# Side-chain replacements in a minibinder against a Parcubacteria phosphatase-domain protein

Target sequence: MKILFVCEGNINRSQMASTLFKALVPEAEVLSAGVYADHPGEFLSAVSEGSIAAMKELGFDMSSNIITQLTREMVEAADKVILVGSVPGGSIPEYLKNSVKLETWDVPDPGYGQISIEAARDMILKDVKQLAEKLK

Starting binder sequence: MEEELLAIIEKYDIKDPFLIKFLIIRFRYMARQGEGEKFLKAAEKVVPKYGGIKNPSYEEVSEAASQIDEALQ

The predicted pose of the binder on its target:
Amino acid sequence: MKILFVCEGNINRSQMASTLFKALVPEAEVLSAGVYADHPGEFLSAVSEGSIAAMKELGFDMSSNIITQLTREMVEAADKVILVGSVPGGSIPEYLKNSVKLETWDVPDPGYGQISIEAARDMILKDVKQLAEKLK
Amino acid sequence: MEEELLAIIEKYDIKDPFLIKFLIIRFRYMARQGEGEKFLKAAEKVVPKYGGIKNPSYEEVSEAASQIDEALQ
Repeated sequence: MKILFVCEGNINRSQMASTLFKALVPEAEVLSAGVYADHPGEFLSAVSEGSIAAMKELGFDMSSNIITQLTREMVEAADKVILVGSVPGGSIPEYLKNSVKLETWDVPDPGYGQISIEAARDMILKDVKQLAEKLK
Repeated sequence: MEEELLAIIEKYDIKDPFLIKFLIIRFRYMARQGEGEKFLKAAEKVVPKYGGIKNPSYEEVSEAASQIDEALQ
């Protein structure tokens, strides 16, 4: 099964969601991307310190994760797509918005200070656990 | 062309770091598709009303993004 987690920048919410889901469902193929990726193609450590630190508290090392720009091809290749929460920085592309594979969560964007990164992490962990249980 | 976005930010005294972050990320996204000038025109129509605002506001980022998207149509 291939699951795609999406947020705005791919530096916080979708990185944390994909890492946590992979830990709970190691047999899944798990990807993440941003609608408006922040420095696509670079290591997460080059851009984000907050989500790396928050996940290190739980024993995960995200420093070598790659920041990825969402494409139509990624949505088409996935079995399930999760939009982790709000995208304050713009519109959701039609190929994502109209996808029958799309499930949307309500995690605010810590990158714009709506909540702390730690609060977003904890909300995501709860949602990821529920998703993993549902997919059993 | 990113220097032109920075000039707009300075011209209209945009101080909100979240709004600045939004503008840079969206500009780079549009520029990668060859549409950087289109974004600059839309931004110059929208950002002036956010000048001088010092405290971060995620509602303002969302509002500005919506207005820029509308102006891009």

The target was a phosphotyrosine protein phosphatase I domain-containing protein from the Parcubacteria group, and the binder was a 73-residue miniprotein. All structures and effects on binding described here are plausible estimates from computation, and none was measured.

The site was made of target loops, chiefly the stretches around Y36–P40, S86–S91 and G111–Q114, and the binder met it with helices 2 and 4. On helix 2, F18 and F22 lay against target Y112, while I25, R26 and Y29 gathered around target Y36 and R32 rested on target P40. Binder K21 formed a hydrogen bond to the backbone of target G111, R26 to the backbone of target G89, and R28 to target H39. On helix 4, Y58 touched target Q114, V61 and A65 covered target P88 and G89, and D69 hydrogen-bonded to target S91.

Each mutant was made from the running best, initially the starting design, and compared with it. Replacements always refer to the binder.

## 1. I25→L

The replacement I25→L, in helix 2, lowered predicted affinity. Isoleucine had lain against target Y36 and D38, and leucine, which branches farther from the backbone, kept both and also reached target E8. Nearby, binder K21 lost its hydrogen bond to the backbone of target G111 and merely rested against that residue. The lost bond may have outweighed the added contact. The starting design remained the running best.

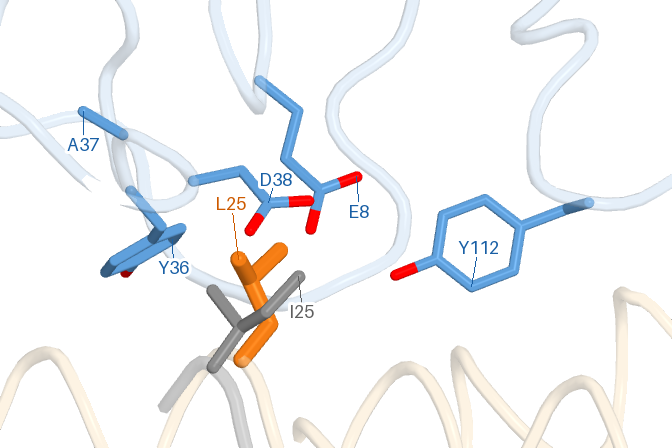
Binder I25→L near target E8, Y36, D38 and Y112, with the old side chain in gray, the new one in orange and target residues in blue. Throughout, dashed lines are the polar contacts of just the one model drawn; the text follows the consensus of the predictions, so the two can differ.

## 2. F22→Y and R32→N

Together, the helix 2 replacements F22→Y and R32→N were predicted to destabilize the complex greatly. F22 had sat against target G89 and Y112, and R32 against target P40, but the mutant could not be placed reliably on the target. Tyrosine adds a hydroxyl that is costly to bury without a partner, and asparagine lacks the reach and charge of arginine. Either could have been responsible, and neither was kept.

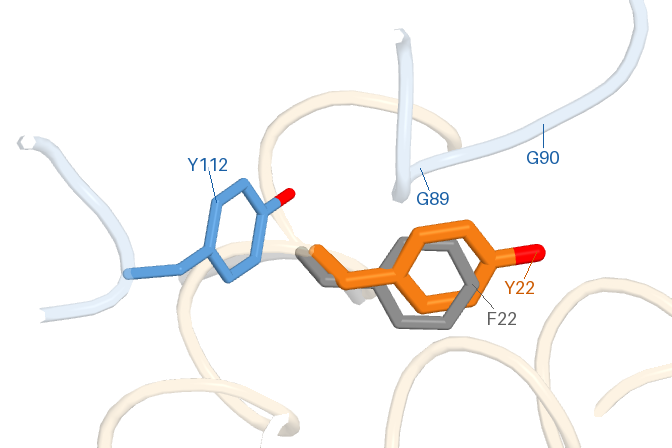
Binder F22→Y beside target G89, G90 and Y112.

## 3. K21→R and Q67→E

Predicted affinity was higher with K21→R in helix 2 and Q67→E in helix 4. Arginine preserved lysine's hydrogen bond to the backbone of target G111, added a salt bridge with target E49, and lay against target G111 and Y112. Its flat guanidinium group can donate several hydrogen bonds while resting on an aromatic ring. Position 67 made no consistent contact with the target before or after, so R21 was the likelier source of the gain, although the two were not tested separately.

The surrounding contacts also shifted. Binder F22 moved from target G89 to P88, R26 bonded to the backbone of target P88, and S62 bonded to the backbone of target G89, while I25 loosened from target Y36 and D38. This mutant became the running best.

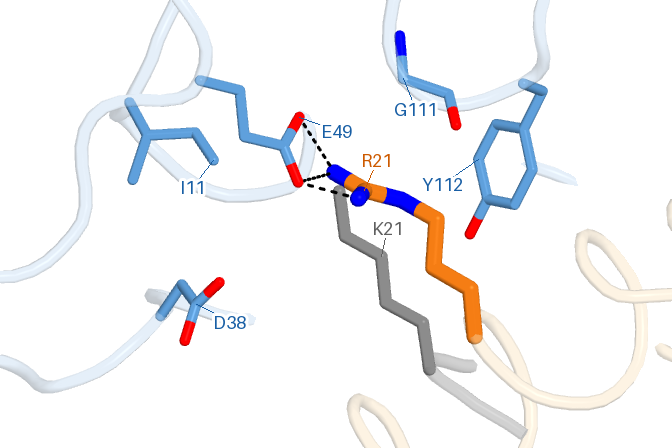
Binder K21→R among target I11, D38, E49, G111 and Y112.

## 4. Y29→F

With Y29→F in helix 2, predicted affinity was essentially unchanged. Phenylalanine lay against target Y36 and Q69 just as tyrosine had, and binder I25 regained contact with target Y36. The aromatic ring therefore seemed to supply what this position contributed, with little help from the hydroxyl. The running best retained Y29.

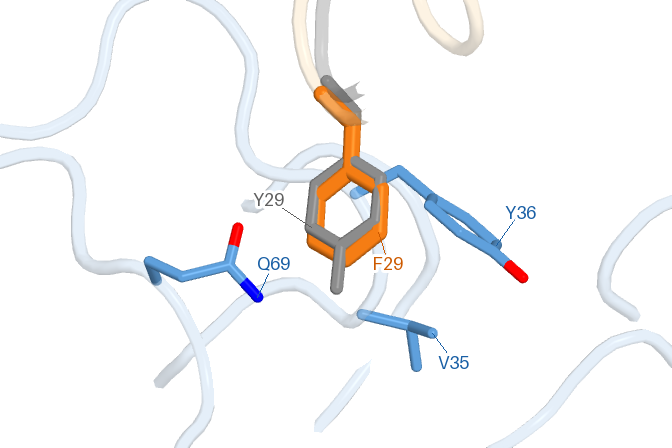
Binder Y29→F next to target V35, Y36 and Q69.

## 5. I25→L

Made this time alongside R21 and E67, I25→L was predicted to stabilize the complex. In this background isoleucine only grazed target E8, Y36 and Y112, whereas leucine settled against target E8, Y36 and D38. The same replacement had been unfavorable in mutant 1, where isoleucine was already well seated and K21 lost its backbone bond. Here leucine plausibly filled a slack spot, and R21 kept its bond to target G111. The value of a replacement thus appeared to depend on its neighbors.

This mutant became the running best. In its model, binder R21 and R26 both formed salt bridges with target E8, and R32 hydrogen-bonded to target Q69 and the backbone of target A37.

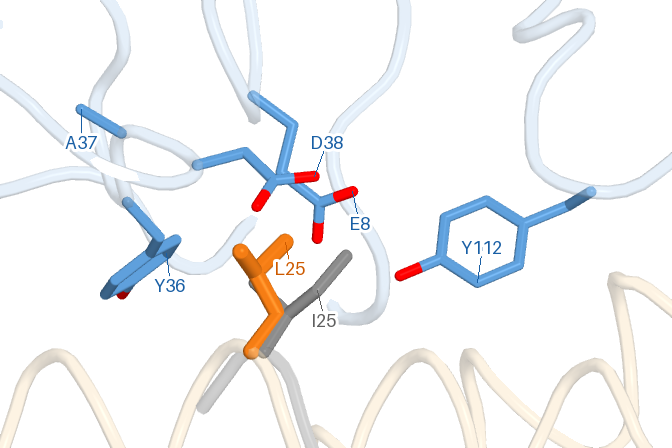
Binder I25→L among target E8, Y36, A37, D38 and Y112.

## 6. L25→D and A65→L

Combining L25→D in helix 2 with A65→L in helix 4 sharply reduced predicted affinity. No dependable bound arrangement emerged, so only the earlier contacts offered clues. L25 had lain against target E8, Y36 and D38, where aspartate would put a negative charge beside acidic side chains and remove a nonpolar surface. A65 had fitted against target P88, where leucine might be too bulky. Both replacements were discarded without their effects being separated.

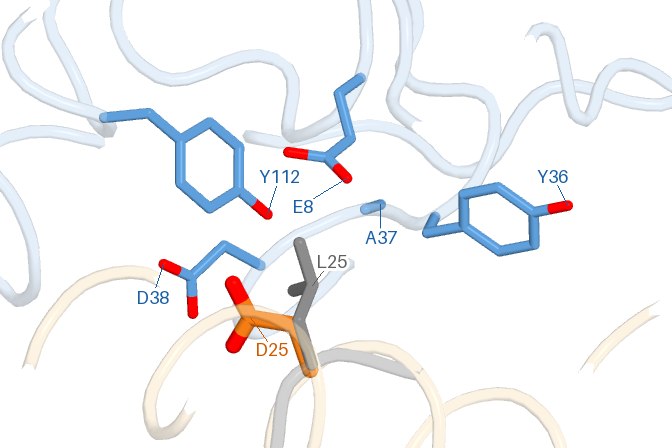
Binder L25→D laid onto the earlier design's pose, near target E8, Y36, D38 and Y112.

## 7. A65→Q and D69→E

The helix 4 pair A65→Q and D69→E was predicted to be strongly destabilizing. Alanine had touched target P88 and aspartate had hydrogen-bonded to target S91, but the position of the mutant on the target was uncertain. Both replacements lengthen side chains facing the same loop, and glutamate does so without altering the charge. A close approach that leaves little spare room would account for the result, though either change alone might have sufficed. The running best was unchanged.

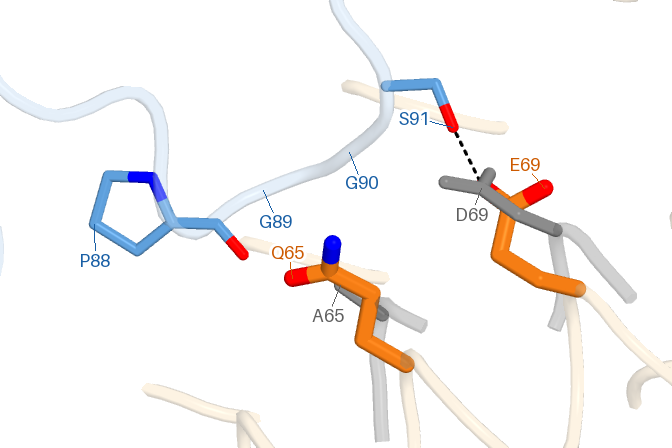
Binder A65→Q and D69→E along target P88, G89, G90 and S91.

## 8. R21→H and R32→K

Predicted affinity fell steeply when R21→H and R32→K were made in helix 2. R21 had linked target E8, G111 and Y112, and R32 had rested on target P40 while bonding to target A37 and Q69. The mutant yielded no trustworthy model of the complex. Histidine is shorter than arginine and mostly neutral, while lysine keeps the charge but is less able to bridge separate hydrogen-bond acceptors. Both arginines were retained.

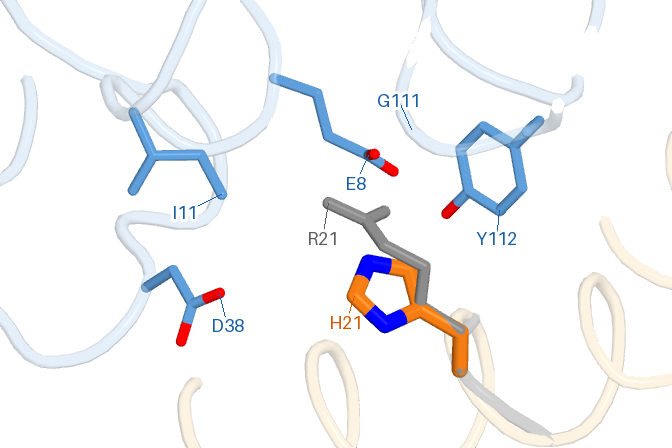
Binder R21→H laid onto the earlier design's pose, with target E8, D38, G111 and Y112.

## 9. R28→K and V61→L

The mutant carrying R28→K in helix 2 and V61→L in helix 4 had lower predicted affinity. R28 had by then only brushed target D38 and H39, and lysine likewise only brushed H39. The clearer change was at position 61, where valine had touched both target P88 and Y112 but leucine touched only Y112. Binder Y58 also lost its hydrogen bond to target S86, although R21 gained a salt bridge with target D38. The larger leucine may have unsettled the fit of helix 4, but a contribution from K28 could not be excluded. Neither replacement was carried forward.

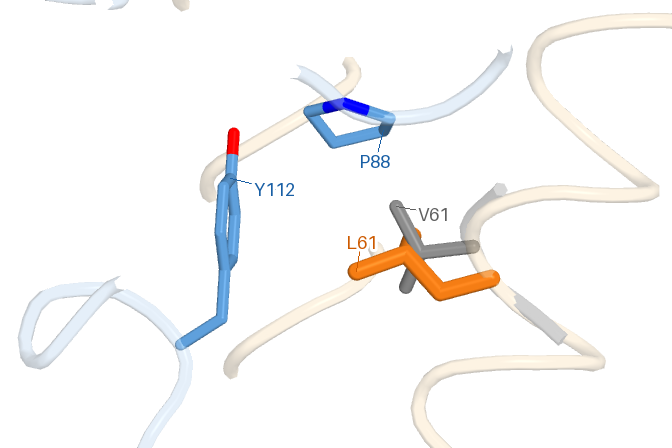
Binder V61→L beside target P88 and Y112.

## 10. Y58→S and S62→M

A large drop in predicted affinity followed Y58→S and S62→M, both in helix 4. Y58 had hydrogen-bonded to target S86 and spread across target P88, Y112 and Q114, whereas the small serine scarcely reached Y112 and Q114. Methionine at position 62 still touched target P88 but could not reproduce the bond from the serine hydroxyl to the backbone of target G89. Binder V61 also came away from target P88. The loss probably reflected a poorer grip on this whole loop, and the mutant was set aside.

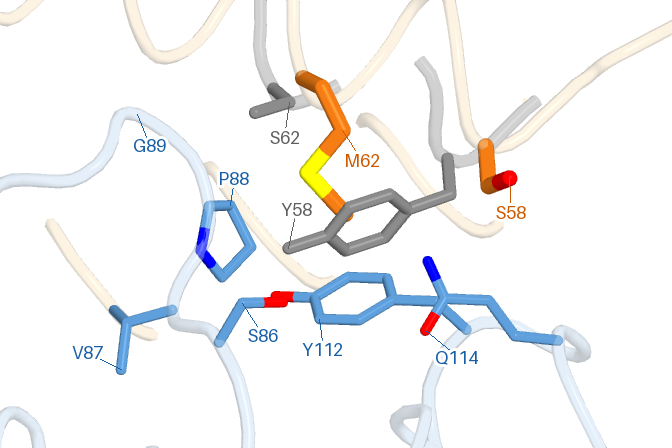
Binder Y58→S and S62→M facing target S86, P88, G89, Y112 and Q114.

## 11. D69→N

On its own, D69→N in helix 4 was predicted to destabilize the complex. Asparagine kept the hydrogen bond to target S91. Binder R26 also gained a bond to target S91, and Y58 gained packing against target S86, so the contacts did not explain the decline. One possibility is that a charged carboxylate accepts a stronger hydrogen bond than a neutral amide of similar size. D69 stayed in the running best.

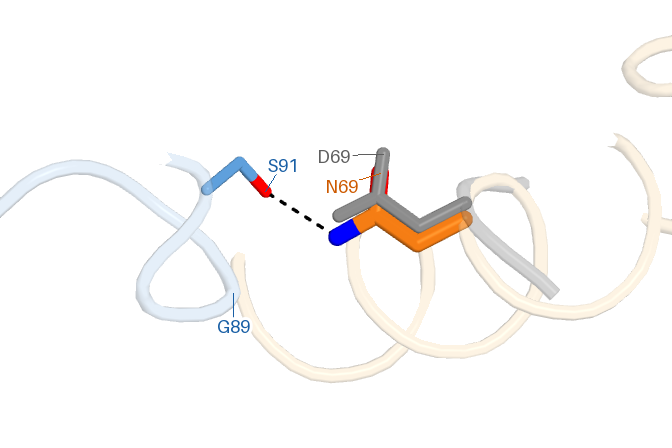
Binder D69→N near target G89 and S91.

## 12. S62→V

The single helix 4 replacement S62→V gave much lower predicted affinity. Serine had nestled against target P88 and hydrogen-bonded to the backbone of target G89, while valine made only glancing contact with G89. Valine has no hydroxyl, and its branched shape may have held the loop away. Methionine in mutant 10 had lost the same bond, which supported the inference that this position suits a small hydrogen-bonding side chain. Serine was kept.

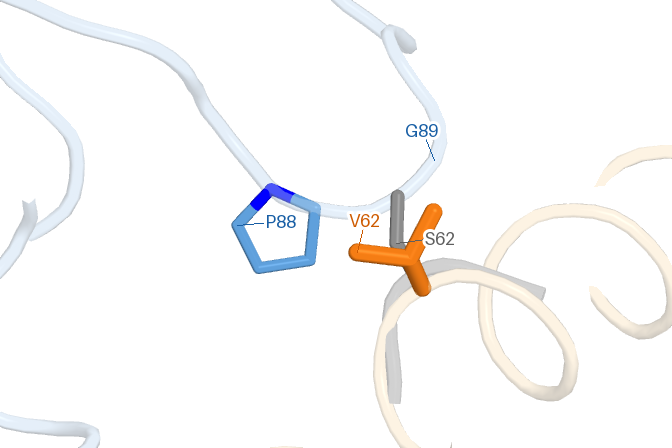
Binder S62→V opposite target P88 and G89.

## 13. Y29→M and D69→S

Introducing Y29→M in helix 2 and D69→S in helix 4 was predicted to destabilize the complex severely. The mutant had no well-defined placement. Methionine would offer target Y36 and Q69 a flexible chain in place of a flat ring, and serine, shorter than aspartate and uncharged, might fail to reach target S91. Mutants 4 and 11 had hinted that the ring and the carboxylate each mattered, but their shares of this loss were unknown. The running best stood.

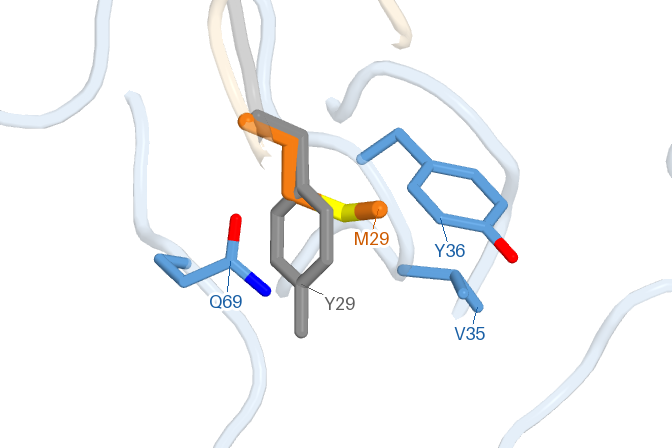
Binder Y29→M laid onto the earlier design's pose, beside target V35, Y36 and Q69.

## 14. R21→M and Y29→N

Predicted affinity was far lower for the helix 2 pair R21→M and Y29→N, and the binding geometry could not be established. Methionine retains much of arginine's length, but it cannot form the salt bridge with target E8 or donate hydrogen bonds to target G111 and Y112. Asparagine removes the ring that had lain against target Y36 and Q69. Either loss could have loosened helix 2, and neither replacement was adopted.

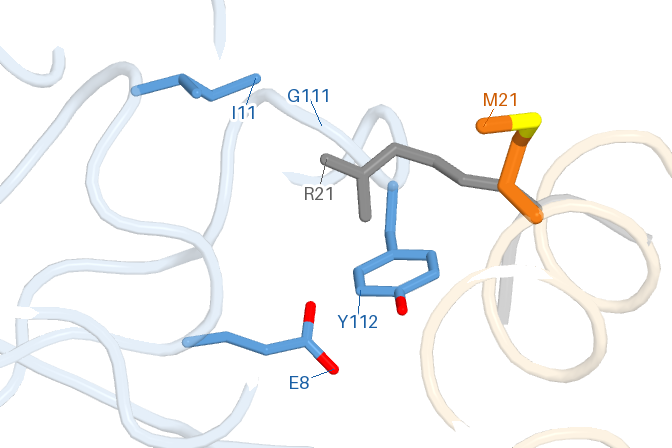
Binder R21→M laid onto the earlier design's pose, among target E8, I11, G111 and Y112.

## 15. F22→H and R26→M

The replacements F22→H and R26→M, one turn apart on helix 2, markedly lowered predicted affinity. Histidine preserved phenylalanine's contacts with target P88 and Y112, and added both contact with target Y36 and a hydrogen bond to target E8. Methionine stayed against target Y36 but gave up arginine's salt bridge with target E8 and its bond to the backbone of target P88. Elsewhere, binder L25 left target Y36, and R32 lost its bond to the backbone of target A37.

The missing arginine interactions were a plausible cause, although burying a more polar ring at position 22 may also have been costly. The mutant was not kept.

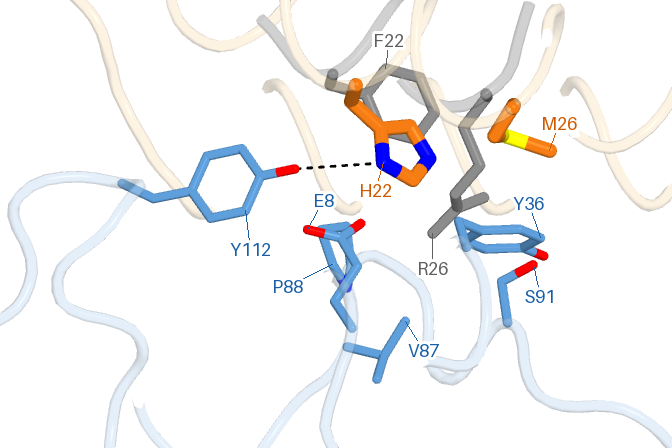
Binder F22→H and R26→M among target E8, Y36, P88, S91 and Y112.

## 16. R21→Q and R32→K

Pairing R21→Q with R32→K in helix 2 was predicted to be highly destabilizing, and no credible bound structure was obtained. Glutamine can donate hydrogen bonds, but it is shorter than arginine and offers no positive charge to target E8. Lysine again might not have bridged target A37 and Q69. Because this mutant shared R32→K with mutant 8, the two results could not show whether position 21, position 32 or both were responsible. The running best was retained.

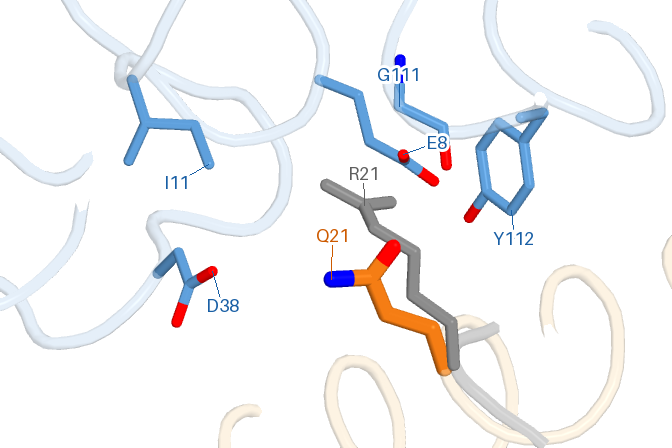
Binder R21→Q laid onto the earlier design's pose, near target E8, D38, G111 and Y112.

## 17. R21→E and R26→I

With R21→E and R26→I in helix 2, predicted affinity was greatly reduced. The mutant could not be positioned with any certainty. Both arginines had paired with target E8, so the replacements removed its positive partners and introduced a carboxylate likely to repel it. Isoleucine also could not supply the bond from R26 to the backbone of target P88. Neither replacement was carried forward.

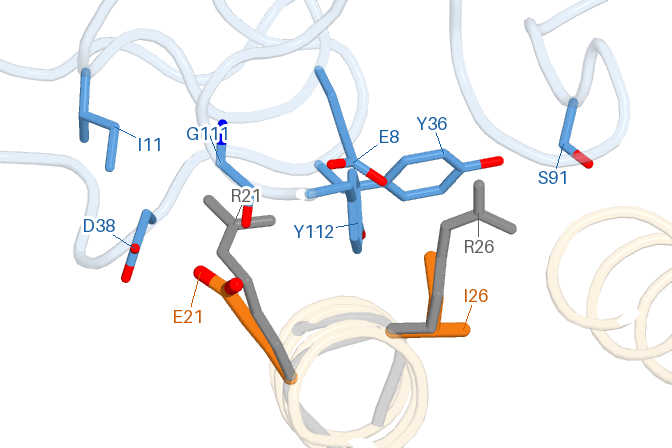
Binder R21→E and R26→I laid onto the earlier design's pose, with target E8, Y36, S91, G111 and Y112.

## The final design

The best design overall was mutant 5, which differed from the start by K21→R, I25→L and Q67→E. Its predicted affinity was much higher than that of the starting design, and its interface was modelled with confidence.

Final binder sequence: MEEELLAIIEKYDIKDPFLIRFLILRFRYMARQGEGEKFLKAAEKVVPKYGGIKNPSYEEVSEAASEIDEALQ

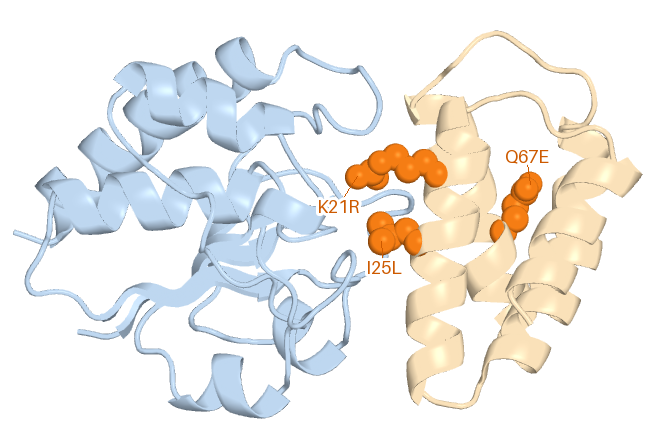
The whole final complex, with the target in pale blue, the binder in pale orange and the side chains that differ from the start as orange spheres.

## What this target wants from a binder

On helix 2, the predictions favored arginines at positions 21 and 26, which paired with target E8 and bonded to the backbone at target G111 and P88, respectively. R32 tied the same helix to target A37, P40 and Q69. Around these polar contacts, the favored design had phenylalanines at 18 and 22 against target Y112, and an aromatic ring at 29 against target Y36, where tyrosine and phenylalanine served about equally. Leucine was preferred at 25, but only in the background containing R21 and E67.

On helix 4, the predictions favored a close fit to the loop around target P88. Y58 provided a broad ring and a bond to target S86, while V61 and A65 provided compact nonpolar surfaces. Single replacements supported serine at 62, for the backbone of target G89, and aspartate over asparagine at 69, for target S91.

The predictions argued against removing the arginines at 21, 26 and 32, placing acidic groups near target E8 and D38, losing the rings at 29 and 58, or enlarging the side chains at 61, 62 and 65. Much of that evidence came from paired replacements, so it applies more firmly to the combinations than to any one position.